How can a small helical protein cover a surface where aromatic rings and greasy side chains lie among histidines, threonines and positive charges? Burying the nonpolar parts sheds water, but polar groups buried with them need new partners. The site belongs to the methylated-DNA-(protein)-cysteine S-methyltransferase of Candidatus Koribacter versatilis. Nothing here was measured: the structures are predictions, and every binding outcome is inferred from them.

Target sequence: MRYATHVPKTDKNLFKEFLAQIRRIPRGKVATYGDVAYAAGYPGYARQVAWALHGGGGSVPWQRVVGSEGKILLTGEHGFEQRMRLQGEGVSFIGLRVDMKTHHFSFFGKKKPAKKKSAAKKR

Starting 77-residue minibinder: SKLKEYYELIEELYEKYGKDNPEYARRLAFKEATIAIAQEEGKSDEEILEDQKEVLEFDKENGLSSKPFEILLKFLN

The two are predicted to dock like this:
């Protein structure tokens, strides 16, 4: 039971679940902060995913988590490093954004969000 | 704007405290990400600053605060 009254910074199970979802993102793919939150069972908790990375992100592929529509949200040295690490994984960029059509990872197993999104675009 | 000044203070603290402390650097960098996410969600500057303050206070109450984050909290008070 969760109410939107407090940020769950000390809820170790919440942050642990966000970090576990991030570990599932394969090399060469990315997901948004919102995707991670949704996959963990907390839709609307994208900010808390960033707080989990703030608190404990050192051992997960944090570079594979991006903002909406593939935007790199980190600035300075970490933003530059994120872009460089993603490019080293074969991730392409359209301007300053990850090419999400190509590189977006689905947490839904065999039901791929990219295939679902492609079917919608094929109308 | 106060949000712009807060953001600039994060960058200043990153330079001052983050070069020799990777933990501070990561925590400061992801604070910038939390601001960007809130802006993409259409939250006002006031809502963003209040969210930042609530998290800083929560961290302090749980023994997770340190000098750069105390400076940020003081700026928000």
């Amino acid at each position: 039971m969760r109410y939107a009254t407090h940020v769950p910074k000390t809820d170790k199970n919440l942050f642990k679940e966000f970090l576990a979802q991030i570990r599932r993102i394969p090399r060469g793919k990315v997901a948004t902060y919102g995707d991670v939150a949704y996959a963990a069972g907390y839709p609307g908790y994208a900010r808390q995913v960033a707080w989990a990375l703030h608190g404990g992100g050192g051992s997960v592929p944090w570079q594979r988590v991006v903002g909406s529509e593939g935007k790199i949200l980190l600035t300075g040295e970490h933003g530059f490093e994120q872009r460089m690490r993603l490019q080293g994984e074969g991730v392409s960029f359209i301007g300053l954004r990850v090419d999400m059509k190509t590189h977006h990872f689905s947490f839904f197993g065999k039901k791929k969000p990219a295939k679902k999104k492609s079917a919608a675009k094929k109308r | 704007s106060k949000l712009k000044e807060y953001y600039e203070l994060i960058e200043e603290l990153y330079e001052k405290y983050g070069k020799d402390n990777p933990e501070y650097a990561r925590r400061l960098a992801f604070k910038e990400a939390t601001i960007a996410i809130a802006q993409e969600e259409g939250k006002s500057d006031e809502e963003i600053l209040e969210d930042q303050k609530e998290v800083l206070e929560f961290d302090k109450e749980n023994g997770l605060s340190s000098k750069p984050f105390e400076i940020l909290l003081k700026f928000l008070n």

The binder meets the target mainly through helices 2 and 3. All mutations are in the binder, and each variant is built on and compared with the reference, the best design up to that point.

What does p.Ala29Phe do in helix 2? It is predicted to be harmless, with no gain. The ring keeps alanine's contact with target His78 and reaches target Leu74, but binder Phe30 loses Leu74, so one contact may simply replace another.

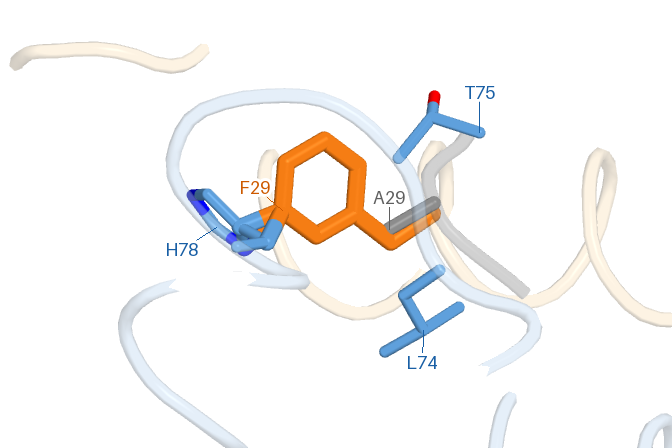
The binder's p.Ala29Phe near target Leu74, Thr75 and His78, with the old side chain gray, the new one orange and target residues blue. The close-ups each come from a single predicted structure, whose polar contacts are dashed; some don't hold up in repeat predictions, and the text doesn't count them.

How does p.Phe30Ile/p.Lys31Glu/p.Glu41Met, all in helix 2, fare? It underperforms in silico, and the model cannot place it reliably. Originally, Phe30 nestles among target Tyr33, Leu53, His54, Trp62 and Leu74, Lys31 lies against target Trp51, and Glu41 forms a salt bridge with target Arg47. Disturbing any of these could be responsible.

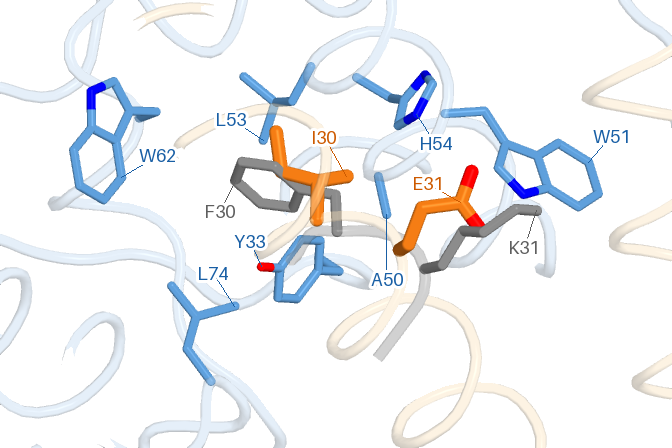
The mutations p.Phe30Ile/p.Lys31Glu near target Trp51, His54 and Trp62.

What follows from p.Phe30Ser/p.Glu32Leu/p.Phe69Leu, in helices 2 and 4? Predicted affinity falls sharply, and no trustworthy binding arrangement emerges. Serine is too small to fill Phe30's place, and leucine cannot reproduce Glu32's hydrogen bond to target Thr75, while Phe69 only grazed target His54. The first two are the likelier, though unproven, causes.

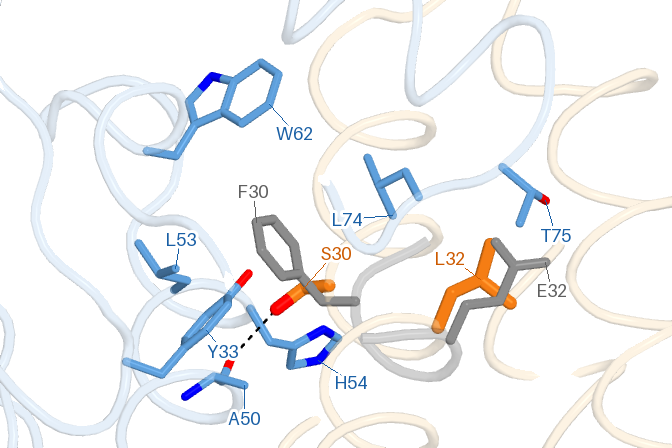
The mutations p.Phe30Ser/p.Glu32Leu near target His54, Trp62 and Thr75.

What is the effect of p.Val55Met in helix 3? It is computed to be favorable and becomes the reference. Both side chains rest against target Trp51, but now binder Glu54 also reaches target Lys9, and binder Phe58 reaches target Lys12 and Phe15. Flexible methionine may let this helix settle more closely.

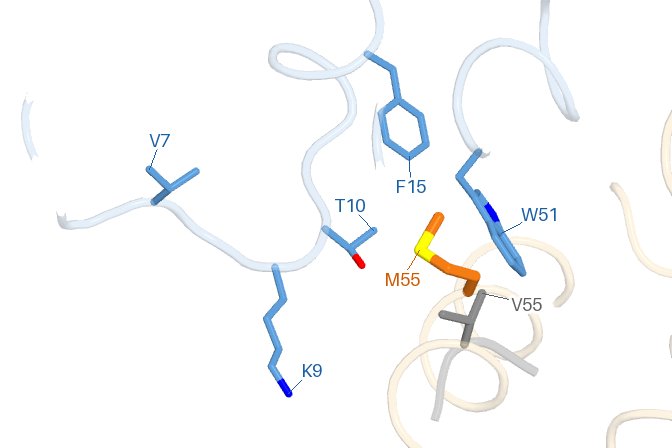
The mutation p.Val55Met near target Thr10, Phe15 and Trp51.

How does p.Asp59Tyr, further along helix 3, compare? Predicted affinity holds steady, and the reference stays. Tyrosine keeps aspartate's hydrogen bond to target His54, lies against target Phe15, Trp51, His54 and Gly55, and hydrogen-bonds to the target backbone. The loss of binder contacts with target Lys9, Lys12 and His78 may offset these additions.

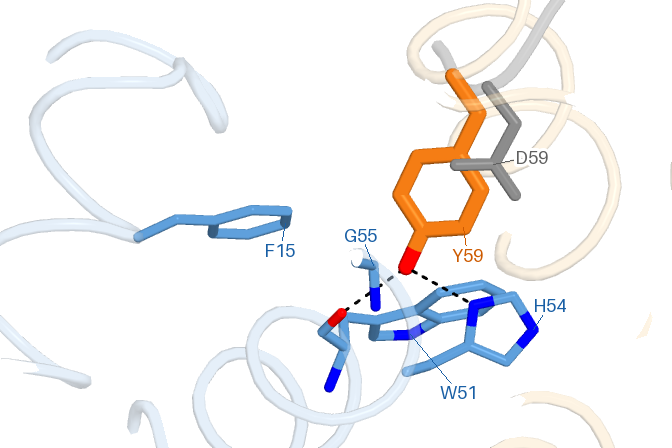
The mutation p.Asp59Tyr near target Phe15, Trp51, His54 and Gly55.

What comes of p.Ala25Ser/p.Phe69Tyr, in helices 2 and 4? The pair is computed to be neutral. Serine hydrogen-bonds to target His78, which alanine scarcely reached, but binder Arg26 loses that histidine. Tyrosine meets target His54 as phenylalanine did. A new hydrogen bond may gain little when it only replaces one to water.

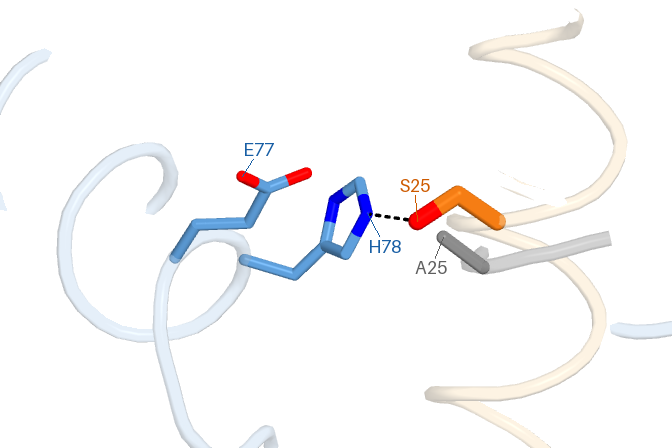
The mutation p.Ala25Ser near target Glu77 and His78.

What happens with p.Glu32Lys/p.Thr34Leu in helix 2? The result is a large predicted loss, with the binder's placement uncertain. Glu32 accepted a hydrogen bond from target Thr75, which lysine cannot do. Thr34 sat against target Ala50 and Trp51, where leucine may be too bulky. This variant cannot separate the two effects.

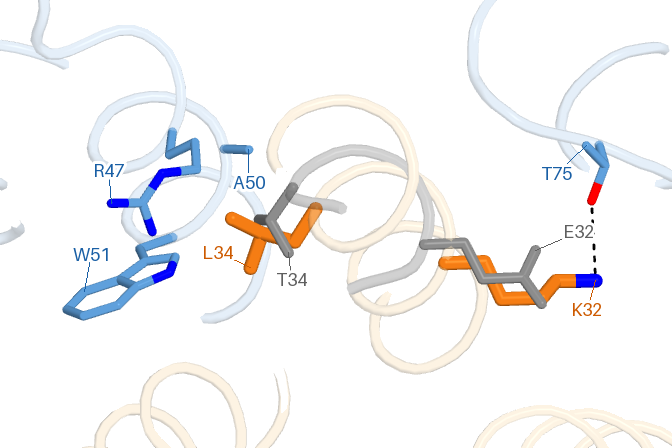
The mutations p.Glu32Lys/p.Thr34Leu near target Ala50, Trp51 and Thr75.

Where does p.Glu40Ile/p.Met55Asn/p.Asp59Thr, in helices 2 and 3, leave the design? It is predicted to be harmless but no better. Glu40's salt bridge to target Lys71 and Asp59's hydrogen bond to target His54 disappear, while asparagine still touches target Trp51. Those polar links look dispensable here, and position 55 apparently tolerates a polar side chain in this combination.

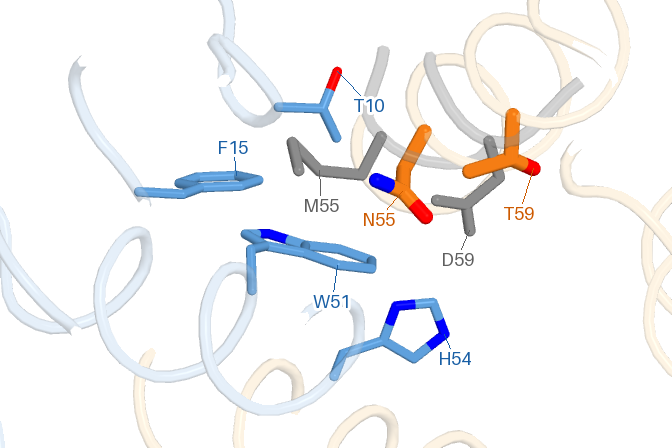
The mutations p.Met55Asn/p.Asp59Thr near target Trp51 and His54.

How does p.Tyr7Phe/p.Phe30Gln, in helices 1 and 2, perform? It is computed to be unfavorable. Either ring at binder position 7 only brushes target Thr75. Glutamine keeps target Leu53 and His54 and hydrogen-bonds to target Tyr33, but gives up Phe30's contacts with target Trp62 and Leu74. Reduced nonpolar burial is the probable cause, although the mutations are not tested separately.

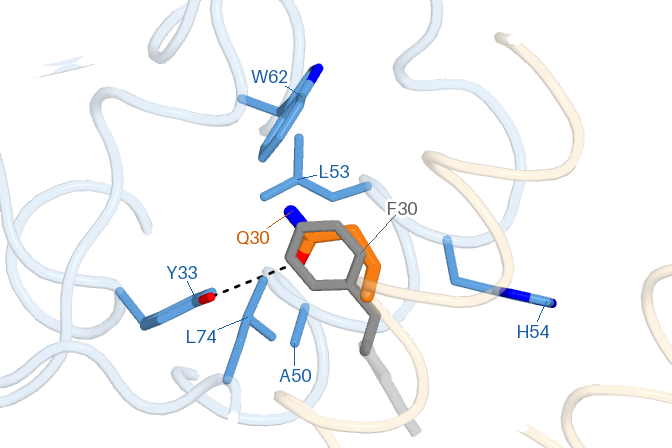
The mutation p.Phe30Gln near target Tyr33, Trp62 and Leu74.

What does p.Ile37Met do in helix 2? Predicted affinity falls. Both residues touch target Tyr33, Ala46, Arg47 and Leu73, so these contacts do not explain the result. Perhaps rigid, branched isoleucine fits more snugly and gives up less freedom on binding.

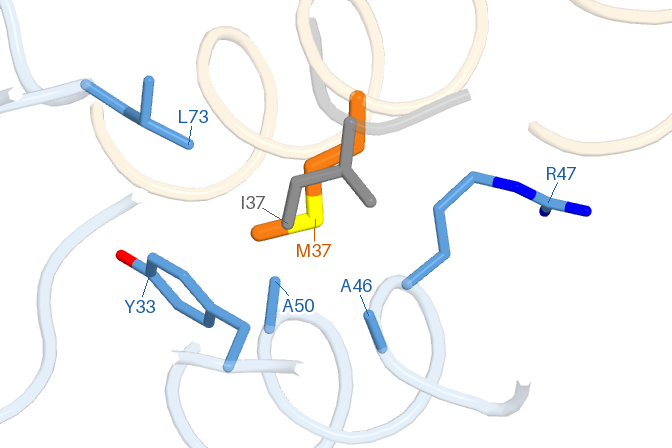
The mutation p.Ile37Met near target Tyr33, Ala46, Arg47 and Leu73.

And p.Glu32Lys/p.Met55Ile, in helices 2 and 3? This variant underperforms in silico. Isoleucine keeps target Trp51 and adds target Thr10 and Phe15, whereas lysine loses the hydrogen bond to target Thr75 and hardly reaches it. That casts suspicion on the charge reversal without clearing isoleucine.

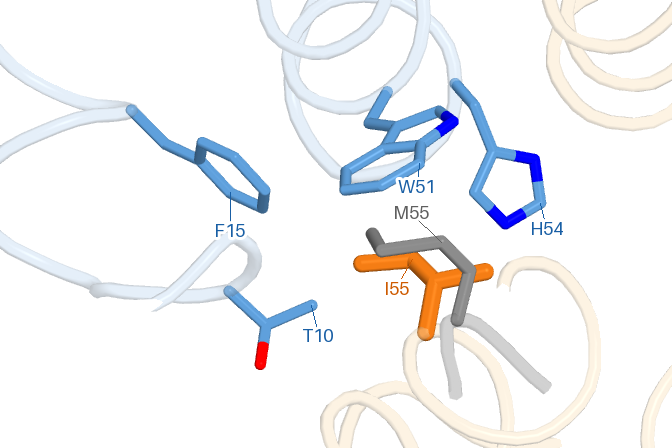
The mutation p.Met55Ile near target Thr10, Phe15 and Trp51.

What results from p.Asp59Tyr/p.Leu64Arg, in helix 3 and the following loop? It brings a predicted gain, and both mutations are carried forward. Tyrosine trades aspartate's hydrogen bond to target His54 for one to the target Trp51 backbone, and lies against target Phe15, His54 and Gly55. Arginine hydrogen-bonds to the target Gly55 backbone, whereas leucine had no lasting partner. Since p.Asp59Tyr alone was neutral, arginine appears to make the difference, by itself or together with tyrosine.

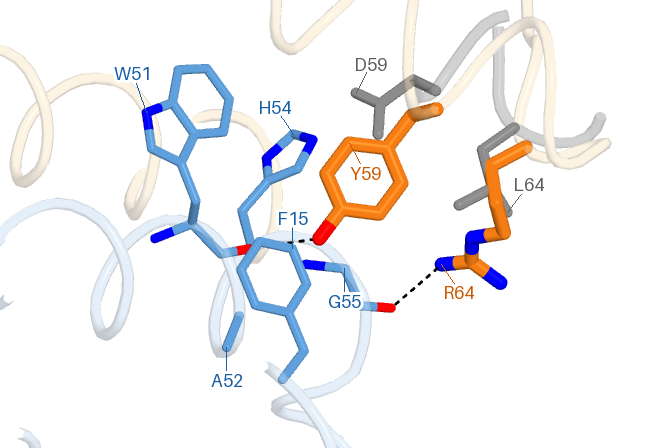
The mutations p.Asp59Tyr/p.Leu64Arg near target Phe15, Trp51, His54 and Gly55.

How does p.Thr34Leu fare on its own? It is predicted to be very harmful. Leucine retains threonine's neighbors, target Ala50 and Trp51, and adds target Arg47. However, binder Lys31 and Gln52 lose Trp51, and binder Met55 loses target Thr10. The larger side chain seems to wedge the surfaces apart, which could also explain the outcome of p.Glu32Lys/p.Thr34Leu.

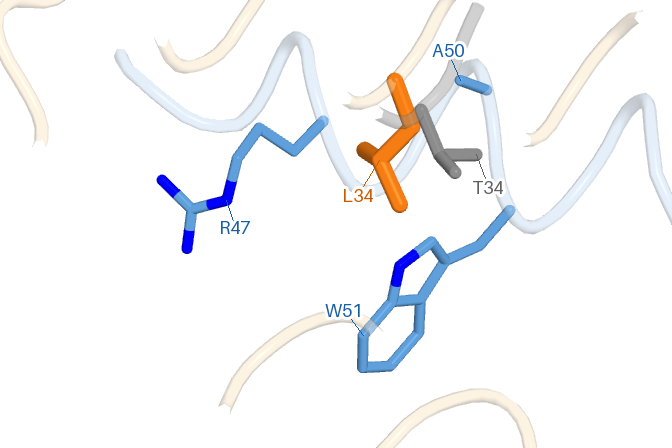
The mutation p.Thr34Leu near target Arg47, Ala50 and Trp51.

What changes with p.Asp51Glu in helix 3? Predicted affinity rises, making this the reference. The salt bridge to target Arg47 persists, and the side chain now lies against target Trp51, where aspartate made a hydrogen bond. The extra methylene plausibly lets it cover the ring while still pairing with the charge.

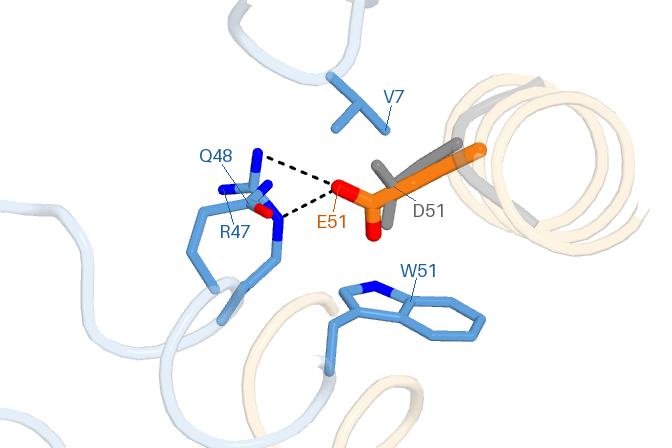
The mutation p.Asp51Glu near target Arg47 and Trp51.

How does p.Tyr14Arg/p.Arg26Gln/p.Ala33Val, in helices 1 and 2, compare? It outperforms the reference in silico and replaces it. Tyr14 leaned on target Glu77 and His78, whereas arginine hydrogen-bonds to His78 and to the side chain and backbone of target Thr75. Glutamine largely withdraws from Arg26's contacts with target Gly57, Gly58 and Trp62. Valine fills space among target Tyr33, Ala50, Leu73 and Leu74 that alanine only skirted. Both the hydrogen bonds and the fuller packing could help, but neither is isolated.

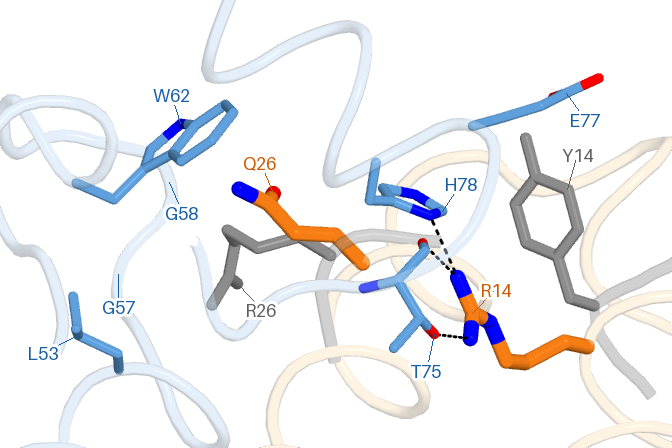
The mutations p.Tyr14Arg/p.Arg26Gln near target Trp62, Thr75, Glu77 and His78.

What about p.Ala29Phe/p.Glu32Lys/p.Glu54Lys, in helices 2 and 3? It is computed to be strongly unfavorable. Phenylalanine extends beyond target His78 to Trp62 and Leu74, and Lys32 turns from target Thr75 toward Leu74 and His78. Binder Arg14 also loses its hydrogen bonds to Thr75, suggesting a disrupted polar network. Binder position 54 makes little contact with either side chain.

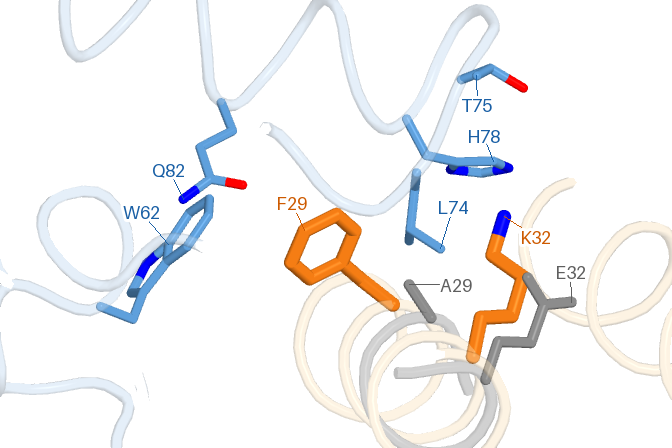
The mutations p.Ala29Phe/p.Glu32Lys near target Leu74, Thr75 and His78.

How does p.Ala29Phe/p.Glu32Lys/p.Ile37Met, within helix 2, turn out? Predicted affinity drops steeply. Phenylalanine leaves target His78 for Trp62, Leu74 and Gln82, lysine leaves target Thr75 for Leu74, and methionine exchanges target Ala46 for Ala50. Binder Arg14 loses its hydrogen bonds to Thr75 and His78, and its new salt bridge with target Glu81 apparently does not compensate.

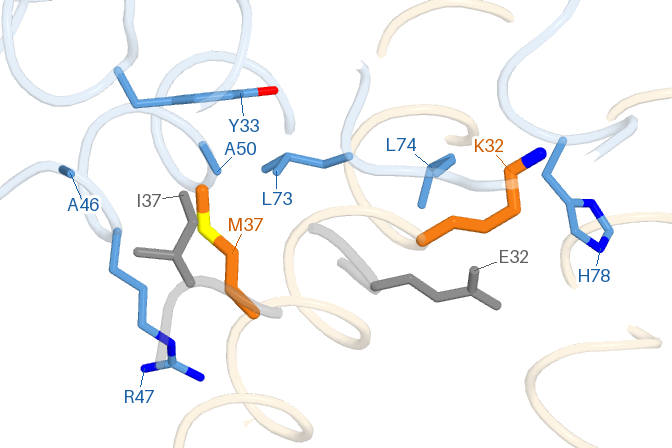
The mutations p.Glu32Lys/p.Ile37Met near target Ala46, Ala50, Leu74 and His78.

What does p.Ala29Phe alone do to the current reference? It causes a large predicted loss. The ring touches target Leu74 in place of His78, and binder Arg14 loses its hydrogen bonds to target Thr75. The same mutation was neutral in the starting design, so the ring may now compete for space with later additions such as Arg14 or Val33. It could account for much of the loss in both preceding variants.

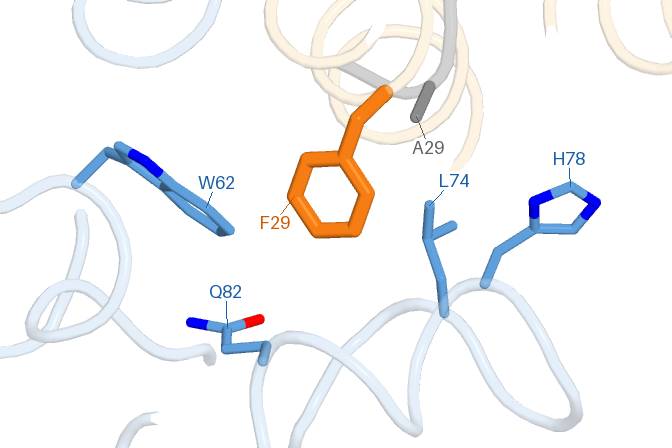
The mutation p.Ala29Phe near target Trp62, Leu74 and His78.

The best design overall carries p.Tyr14Arg/p.Arg26Gln/p.Ala33Val/p.Asp51Glu/p.Val55Met/p.Asp59Tyr/p.Leu64Arg. It far outperforms the starting design in silico, and its interface is modelled with confidence.

Final sequence: SKLKEYYELIEELREKYGKDNPEYAQRLAFKEVTIAIAQEEGKSDEEILEEQKEMLEFYKENGRSSKPFEILLKFLN

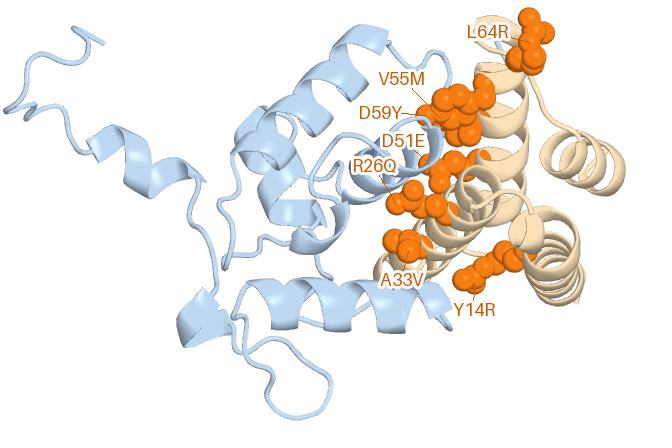
The final complex, with the target pale blue, the binder pale orange and side chains that differ from the start as orange spheres.

What, then, does this target want from a binder? The predictions favor a closely fitted helix 2, with an aromatic Phe30 against target Leu53, His54, Trp62 and Leu74, a compact Thr34 against target Ala50 and Trp51, and branched Val33 and Ile37 beside target Tyr33 and Leu73. In helix 3, they favor the long acidic Glu51 spanning target Arg47 and Trp51, with Met55 and Tyr59 covering the region around target Phe15 and Trp51.

Polar groups complete the modelled interface. Binder Arg14 and Glu32 hydrogen-bond to target Thr75, binder Arg27 to target His54, and binder Glu41 pairs with target Arg47. Binder Arg64 is favored alongside Tyr59, although its backbone hydrogen bond is not evident in the final complex.

The predictions argue against leucine at binder position 34, methionine at 37 and, in the final design, phenylalanine at 29. Replacing Phe30 or reversing the charge of Glu32 also looks risky, though both are tested only in combinations. Added contacts seem most useful when they leave the neighboring interactions in place.